The binder covers a surface of the putative HTH-type transcriptional regulator YybR, from Pandoraea, that runs from a group of helices across two strands to the loop between those strands. All structures and binding outcomes described here are computed predictions, and none has been measured.

Target sequence: MPRNAALARTDDVASRYNVYMEGCPARLVFSRLADKWSLLIVKILRDDAQRFNQLRREIGGISPKALSQTLQKLERDGLVHREAFATVPVTVEYSLTELGRTLSELVDPLVAWAENHIEEVLRSQNRFDDH

Starting minibinder, 82 residues: SKEKKRELKKQKKILSRPSFASEKELEREYDKFQELYEEFYDAVMYGDDDDEDEEEGYDLLDELAAAGDKHYKKQMKKLKNQ

Computed backbone of the complex, before any changes:
Amino acid sequence: MPRNAALARTDDVASRYNVYMEGCPARLVFSRLADKWSLLIVKILRDDAQRFNQLRREIGGISPKALSQTLQKLERDGLVHREAFATVPVTVEYSLTELGRTLSELVDPLVAWAENHIEEVLRSQNRFDDH
Amino acid sequence: SKEKKRELKKQKKILSRPSFASEKELEREYDKFQELYEEFYDAVMYGDDDDEDEEEGYDLLDELAAAGDKHYKKQMKKLKNQ
């Protein structure tokens, strides 16, 4: 059977979705994994909750607007939790939800792969561009 | 976001007044400061329109939180020394 063939319905939740089917909502996760700002935020938040300007300083090159929009998107997806604390000082922090933490486990090996292989990737690009 | 910034700065000034009658009164005014801080935060982070003030607003988030903290701690020390 082709990979995108419709599956017989079962009680197992995992088998109700097929990423090879057109319009499968599980493809949203690929969009988050393809967004570098989302990946970096999720990776940082795995270690500790952070304030907005802590994230801003940690992620080189991100604009405040891009950070704000990405955090809003992650919060909407249920991957990041925003909390205002009745503390002194007043503080708003971002942290991973339980769901977000499960996704973060996939980000570490992805980042490691990128960092370990970037030189090979760059050499390949140079060979391509020199032809 | 200008209106929310103005409201928050007014409440910051209230926290810096010469004295408070009680810890309960100070806590009430700090709770108001926190509510206004959250409103300002939302206006900075999720507002659609503030173009010229946008960079200043992000920088002010830490500054205004720290100022409120400083005033609260000073007032609480005064009340406990009474």

The binder's second helix lies along the target's Ala86–Val90 loop and the adjoining strands, reaching as far as Gln72. Its third helix meets target Phe52, Arg56 and Pro64 at one end and the same loop farther along. All edits are made to the binder.

## Candidate 1: Y46F

With Y46F, computed binding goes down relative to the start. Binder Tyr46, on the second helix, rests against target Gln72. Phenylalanine lacks only the hydroxyl, which suggests that this group matters, but the variant cannot be placed reliably enough to show why.

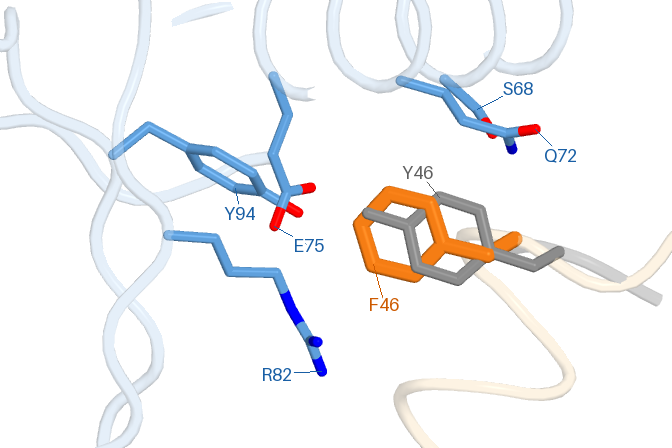
Y46F is laid onto the earlier pose near target Gln72, Glu75 and Arg82, with the old side chain gray, the new one orange and target residues blue. Throughout, dashed lines are the polar contacts of just the one model drawn; the text follows the consensus of the predictions, so the two can differ.

## Candidate 2: E38L

E38L is predicted to bind far better and becomes the running best. At this second-helix position, glutamate touches target Ala84, while leucine reaches Val90 as well. Replacing a charge with hydrocarbon probably suits this nonpolar patch. Other contacts shift too, including a new salt bridge from binder Glu54 to target Lys65.

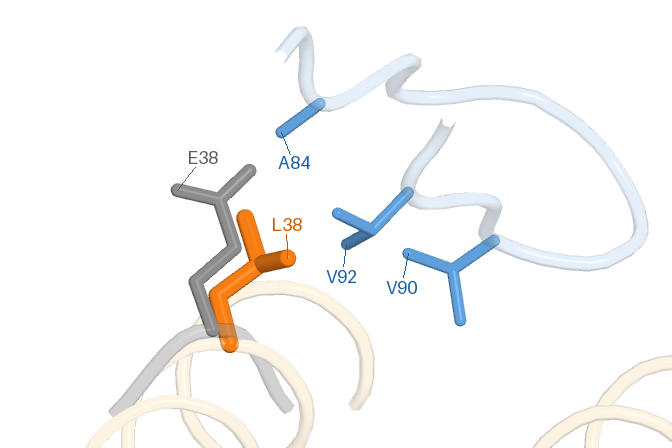
E38L is shown with target Ala84, Val90 and Val92.

## Candidate 3: Y41H and E54D

Y41H with E54D ranks lower than the running best. Binder Tyr41 lies against target Arg82, Val92 and Tyr94 and hydrogen-bonds to Tyr94. The smaller histidine bonds to Arg82 instead and no longer packs against it. On the third helix, Asp54 loses the salt bridge to target Lys65, so either edit could be responsible.

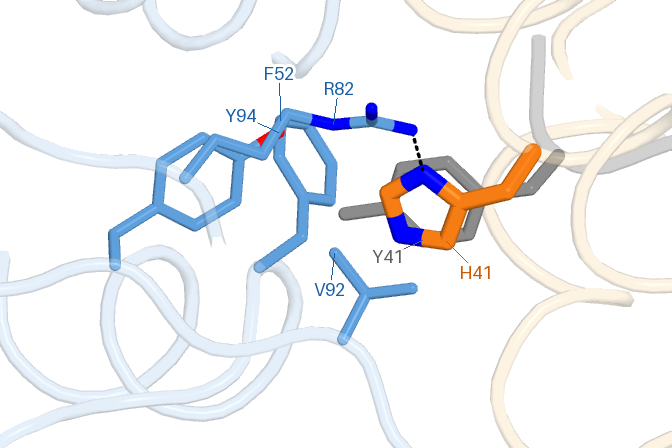
Y41H appears among target Arg82, Val92 and Tyr94.

## Candidate 4: M45V, Y58F and Y72S

Together, M45V, Y58F and Y72S underperform by a wide margin in silico. In the running best, binder Met45 and Tyr58 both contact target Phe52, while binder Tyr72 covers target Val88. Shortening residues 45 and 72 plausibly removes packing at both ends of the site, but there is no dependable pose to confirm this.

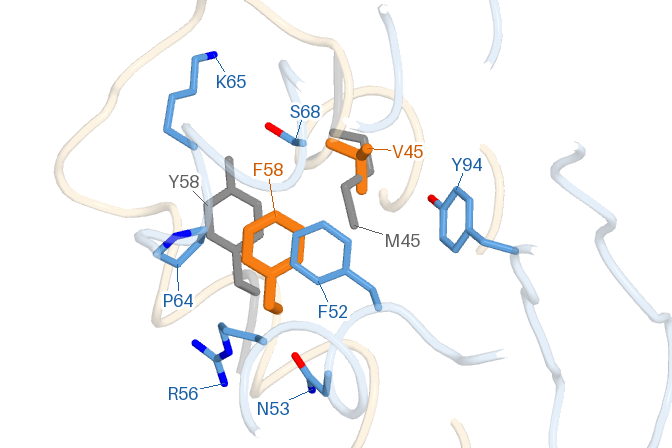
Y58F and M45V are shown near target Phe52, Asn53, Pro64 and Ser68.

## Candidate 5: Y46Q and D59Q

Computed binding goes down sharply with Y46Q and D59Q. The binder gives up both the Tyr46 contact with target Gln72 and the Asp59 salt bridge to target Arg56. Neither glutamine finds a lasting partner, presumably because a neutral amide replaces neither a ring nor a charge.

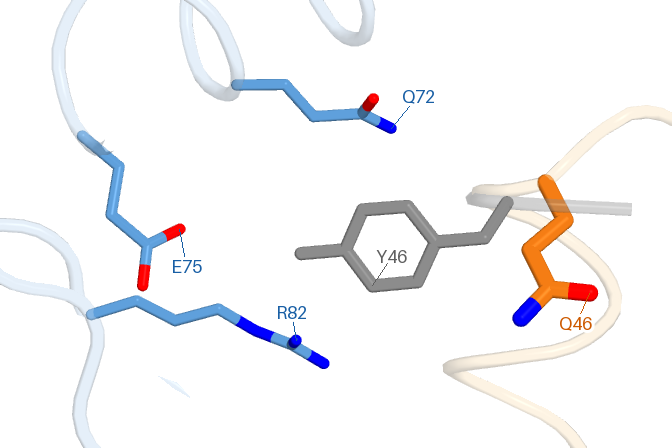
Y46Q is drawn beside target Gln72, Glu75 and Arg82.

## Candidate 6: M45T and D59Y

M45T plus D59Y ranks far lower. Binder Thr45 keeps a backbone hydrogen bond with target Gln72 but appears too short to reach Phe52 as methionine does. Binder Tyr59 forfeits the salt bridge to target Arg56. That bridge has now gone in two large drops, though never on its own.

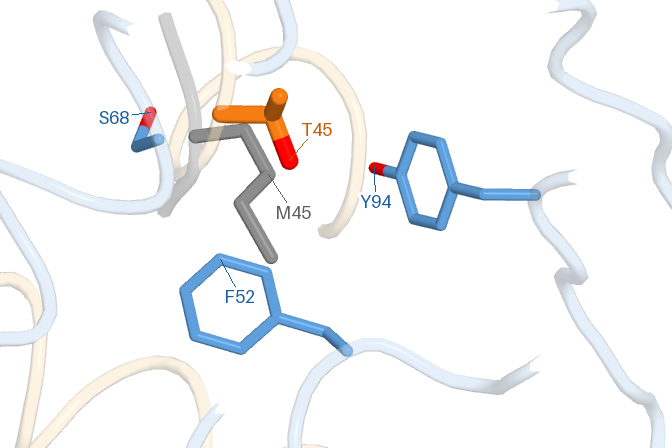
M45T is shown with target Phe52, Ser68 and Tyr94.

## Candidate 7: Y30F and D42E

The modelled interface deteriorates with Y30F and D42E. Binder Phe30 still touches target Val88 but lacks the hydroxyl that bonds to the backbone of Thr87 and Val90. Binder Glu42 preserves the salt bridge to target Arg82, making the missing hydroxyl the likelier cause.

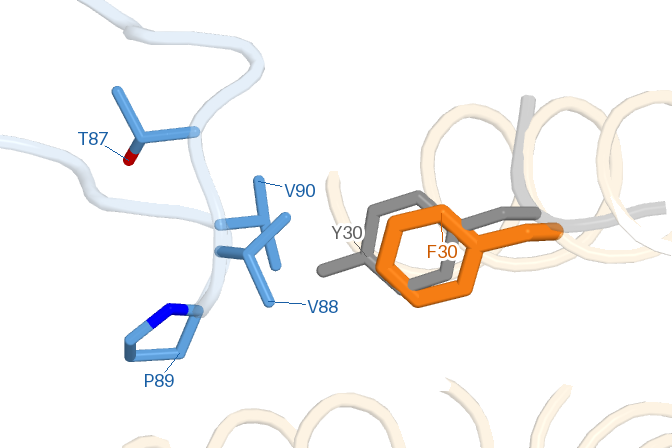
Y30F appears beside target Thr87, Val88, Pro89 and Val90.

## Candidate 8: Y37I and L38D

Y37I with L38D is predicted to bind far worse. Binder Tyr37 and Leu38 both cover target Val90, and the leucine also meets Ala84. The variant's placement is uncertain, but a carboxylate facing this nonpolar patch is probably costly, in line with candidate 2. Losing the ring at position 37 may add to the cost.

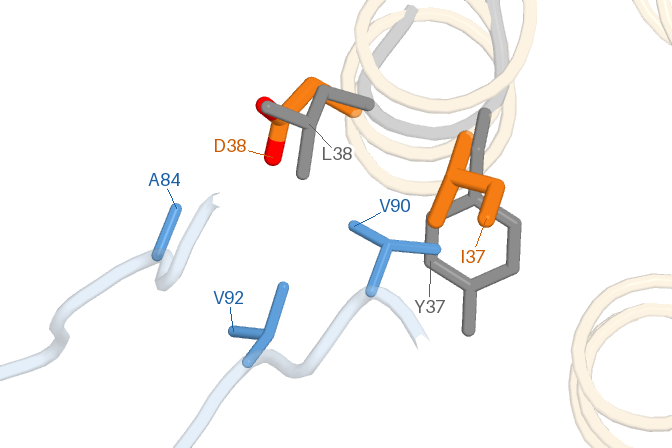
L38D and Y37I are laid onto the earlier pose beside target Ala84, Val90 and Val92.

## Candidate 9: E54N

E54N leaves computed binding about level, and candidate 2 remains the running best. Binder Asn54 drops the salt bridge to target Lys65 with nothing in its place. That bridge therefore seems to be worth little, which points to Y41H as the more probable liability in candidate 3.

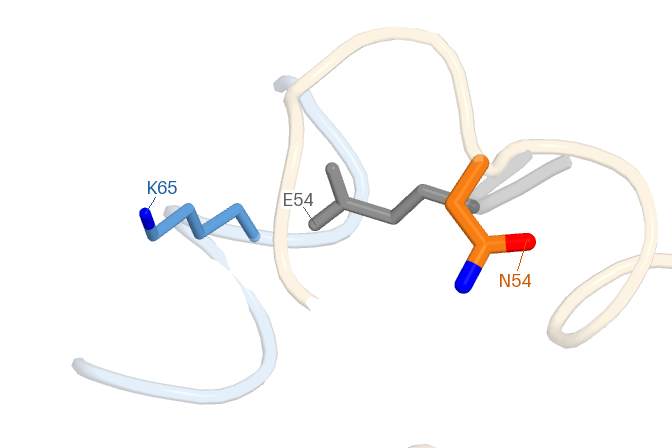
E54N is shown with target Lys65.

## Candidate 10: K12L and D69E

K12L with D69E outperforms the running best in silico, and both edits are carried forward. Binder position 12, on the first helix, has no persistent target contact before or after. Glu69, on the third helix, lies against target Val88 and Pro89 just as aspartate does. The contacts do not explain the gain.

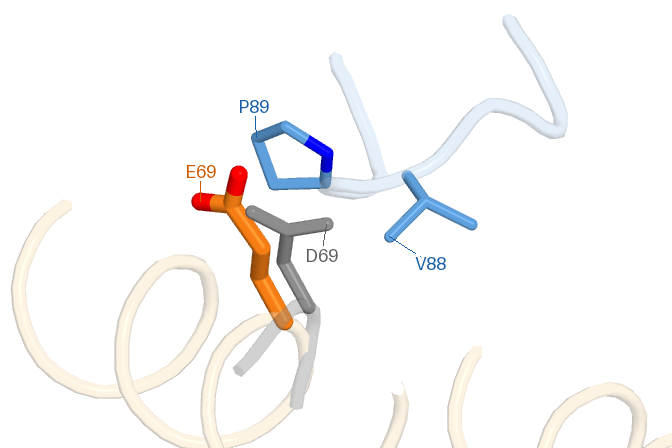
D69E is drawn next to target Val88 and Pro89.

## Candidate 11: Q34R, M45Y and L79F

The modelled interface improves with Q34R, M45Y and L79F, and all three join the running best. Binder Tyr45 keeps methionine's contact with target Phe52, adds packing against Ser68, Leu71, Gln72, Arg82 and Tyr94, and hydrogen-bonds to Glu75. A ring with a polar tip seems well matched to this mixed pocket between helices and strands.

Binder Arg34 adds a hydrogen bond to the backbone of target Ala86, while binder Phe79 stays out of the interface. No single edit can be credited from this comparison.

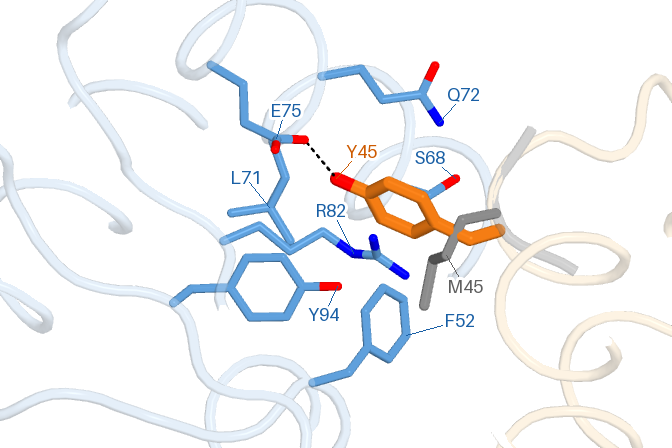
M45Y appears among target Phe52, Leu71, Gln72, Glu75 and Tyr94.

## Candidate 12: R34Q and Y45M

R34Q and Y45M, which restore two earlier residues, rank lower. Binder Gln34 loses the bond to the target's Ala86 backbone, and binder Met45 gives up the Glu75 bond and most of the pocket contacts. Since the binder retains Phe79, the preceding gain probably comes from position 34, position 45 or both.

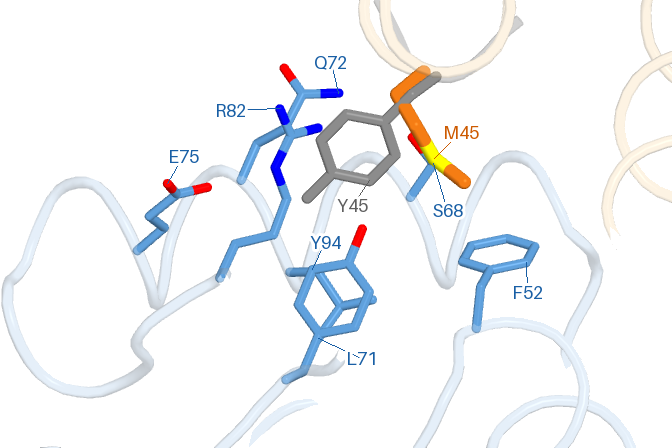
Y45M is shown with target Phe52, Leu71, Glu75 and Tyr94.

## Candidate 13: E54D

E54D alone ranks about the same and is not kept. In the running best, binder Glu54 now lies against target Pro64 and Lys65 and bonds to the Lys65 backbone. The shorter aspartate only grazes them, again suggesting that this position contributes little.

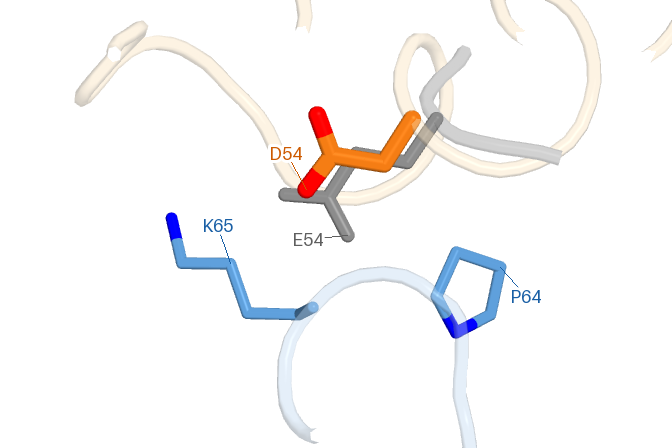
E54D is drawn beside target Pro64 and Lys65.

## Candidate 14: R34V, Y45M and E54D

Computed binding holds roughly steady with R34V, Y45M and E54D, so the running best stands. Binder Val34 packs against target Ala86 and Val90 without arginine's hydrogen bonds. The binder's Met45 fills less of the pocket, and its Asp54 disengages.

Candidate 12 also carries Met45 yet ranks lower, so valine against the nonpolar loop may offset the loss of tyrosine. That effect is not isolated, but Tyr45 is evidently replaceable in this combination.

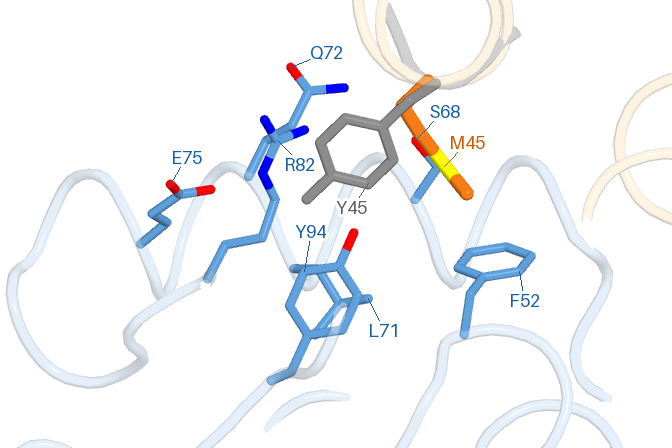
Y45M appears with target Phe52, Ser68, Gln72 and Arg82.

## Candidate 15: E55F

E55F makes little difference in silico and is not carried forward. Binder Glu55 leans on target Arg56 and Pro64, whereas phenylalanine settles against neither. Those contacts may be minor, or a new hydrogen bond from binder Asp59 to target Asn53 may compensate.

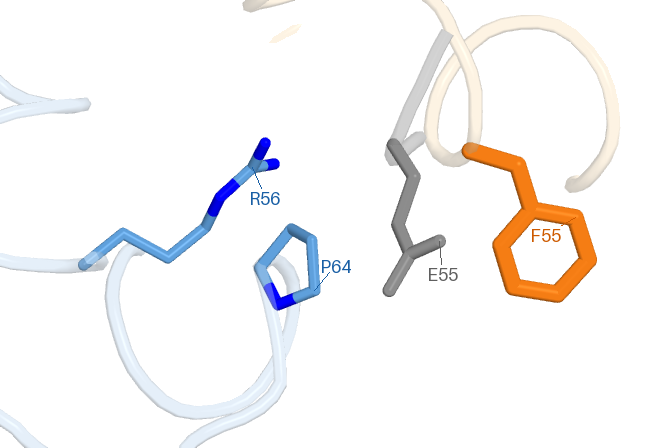
E55F is shown near target Arg56 and Pro64.

## Candidate 16: Y45N and D49W

Y45N with D49W is predicted to bind worse. Binder Asn45 retains only a backbone hydrogen bond with target Gln72, giving up the ring's packing. Trp49, in a binder loop, gains a backbone hydrogen bond with target Lys65, which apparently cannot make up for the emptier pocket.

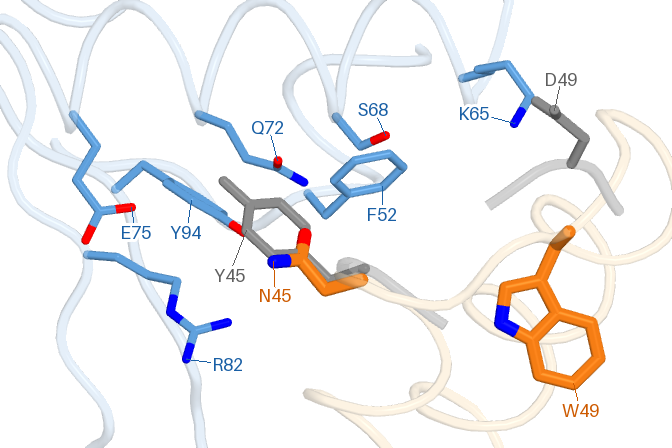
Y45N and D49W are drawn with target Phe52, Lys65, Gln72 and Glu75.

## Candidate 17: R34S and Y45Q

The pair R34S and Y45Q underperforms in silico. Binder Ser34 touches target Val90 but loses the bonds to the loop backbone. Binder Gln45 hydrogen-bonds to target Arg82 and Tyr94 without reproducing tyrosine's packing. Polar contacts alone may serve this pocket poorly, although either edit could account for the drop.

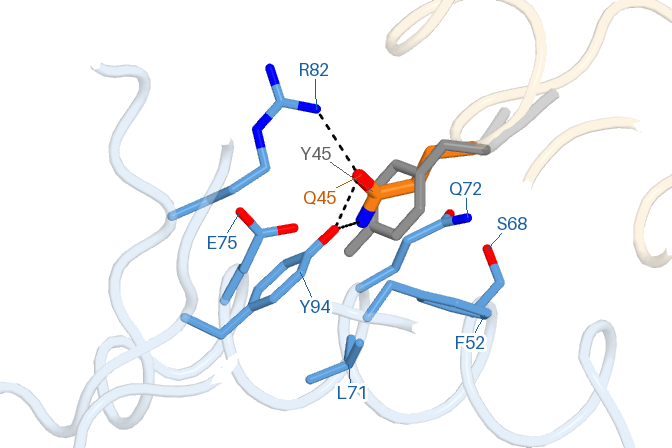
Y45Q is shown among target Ser68, Gln72, Arg82 and Tyr94.

## Candidate 18: Y46K and A65L

With Y46K and A65L, the modelled interface deteriorates greatly. Binder Lys46 scarcely reaches target Gln72. Binder Leu65 meets target Pro89 more fully than alanine does, but the binder's Tyr30 and Tyr58 lose their hydrogen bonds with target Val90 and Asn53, respectively. The missing ring, a displacement by the bulkier leucine, or both may be responsible.

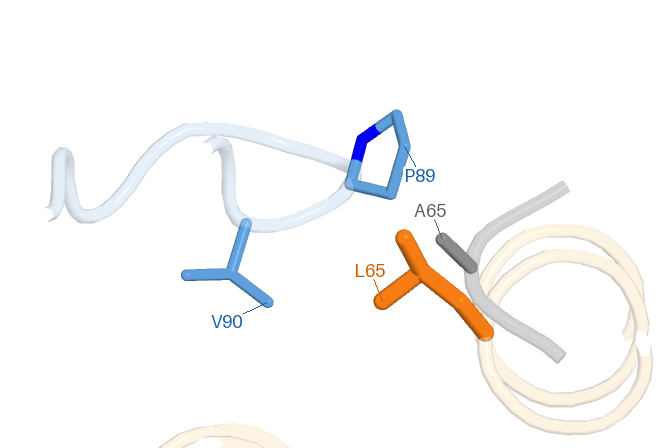
A65L appears beside target Pro89 and Val90.

## Candidate 19: Y30R and D49P

Y30R with D49P ranks far lower. Binder Arg30 keeps neither tyrosine's packing against target Val88 nor its bond to the Val90 backbone. Binder Pro49 gains contact with target Lys65, though it may also constrain its own loop. Together with candidate 7, this suggests that losing Tyr30 is costly.

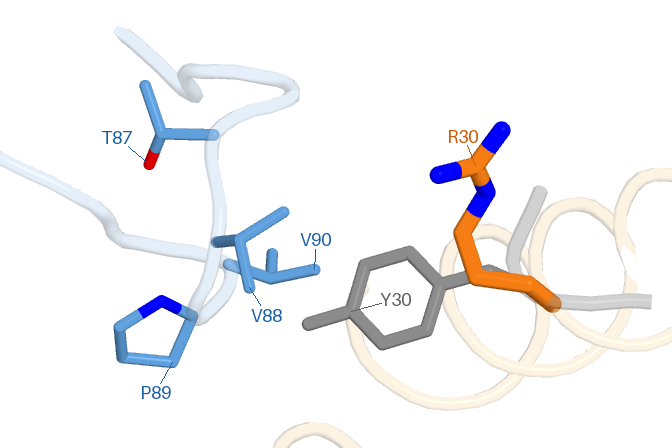
Y30R is drawn with target Thr87, Val88, Pro89 and Val90.

## The resulting design and what the target favors

Candidate 11 is the overall best and is predicted to bind far better than the start. It carries K12L, Q34R, E38L, M45Y, D69E and L79F.

Final sequence: SKEKKRELKKQLKILSRPSFASEKELEREYDKFRELYLEFYDAVYYGDDDDEDEEEGYDLLDELAAAGEKHYKKQMKKFKNQ

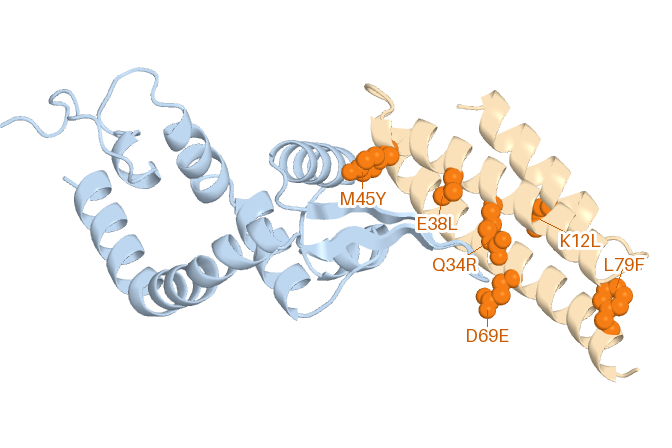
The final complex is shown with the target pale blue, the binder pale orange and the side chains that differ from the start as orange spheres.

The predictions favor nonpolar cover for the target's Ala84–Val90 stretch, combined with hydrogen bonds to its backbone. The clearest case is leucine at binder position 38, the only gain traced to a single edit. Around it, the binder's Tyr30 supplies both a ring and a hydroxyl, and its Tyr37, Glu69 and Tyr72 lie against the loop.

Toward the target's helices, the predictions favor tyrosines at binder positions 41, 45 and 46. Even phenylalanine ranks lower at 46, whereas Met45 alongside Val34 and Asp54 roughly matches Tyr45 with Arg34 and Glu54. The best design also keeps Tyr58 against target Phe52, and aspartates at 42 and 59 opposite target Arg82 and Arg56, although none of these is tested alone. Binder positions 54 and 55 tolerate the single edits tried.

The predictions weigh against an acid at binder position 38, a short or purely polar side chain at 45, removal of the charge at 59, and replacement of the tyrosine at 30, 41 or 46.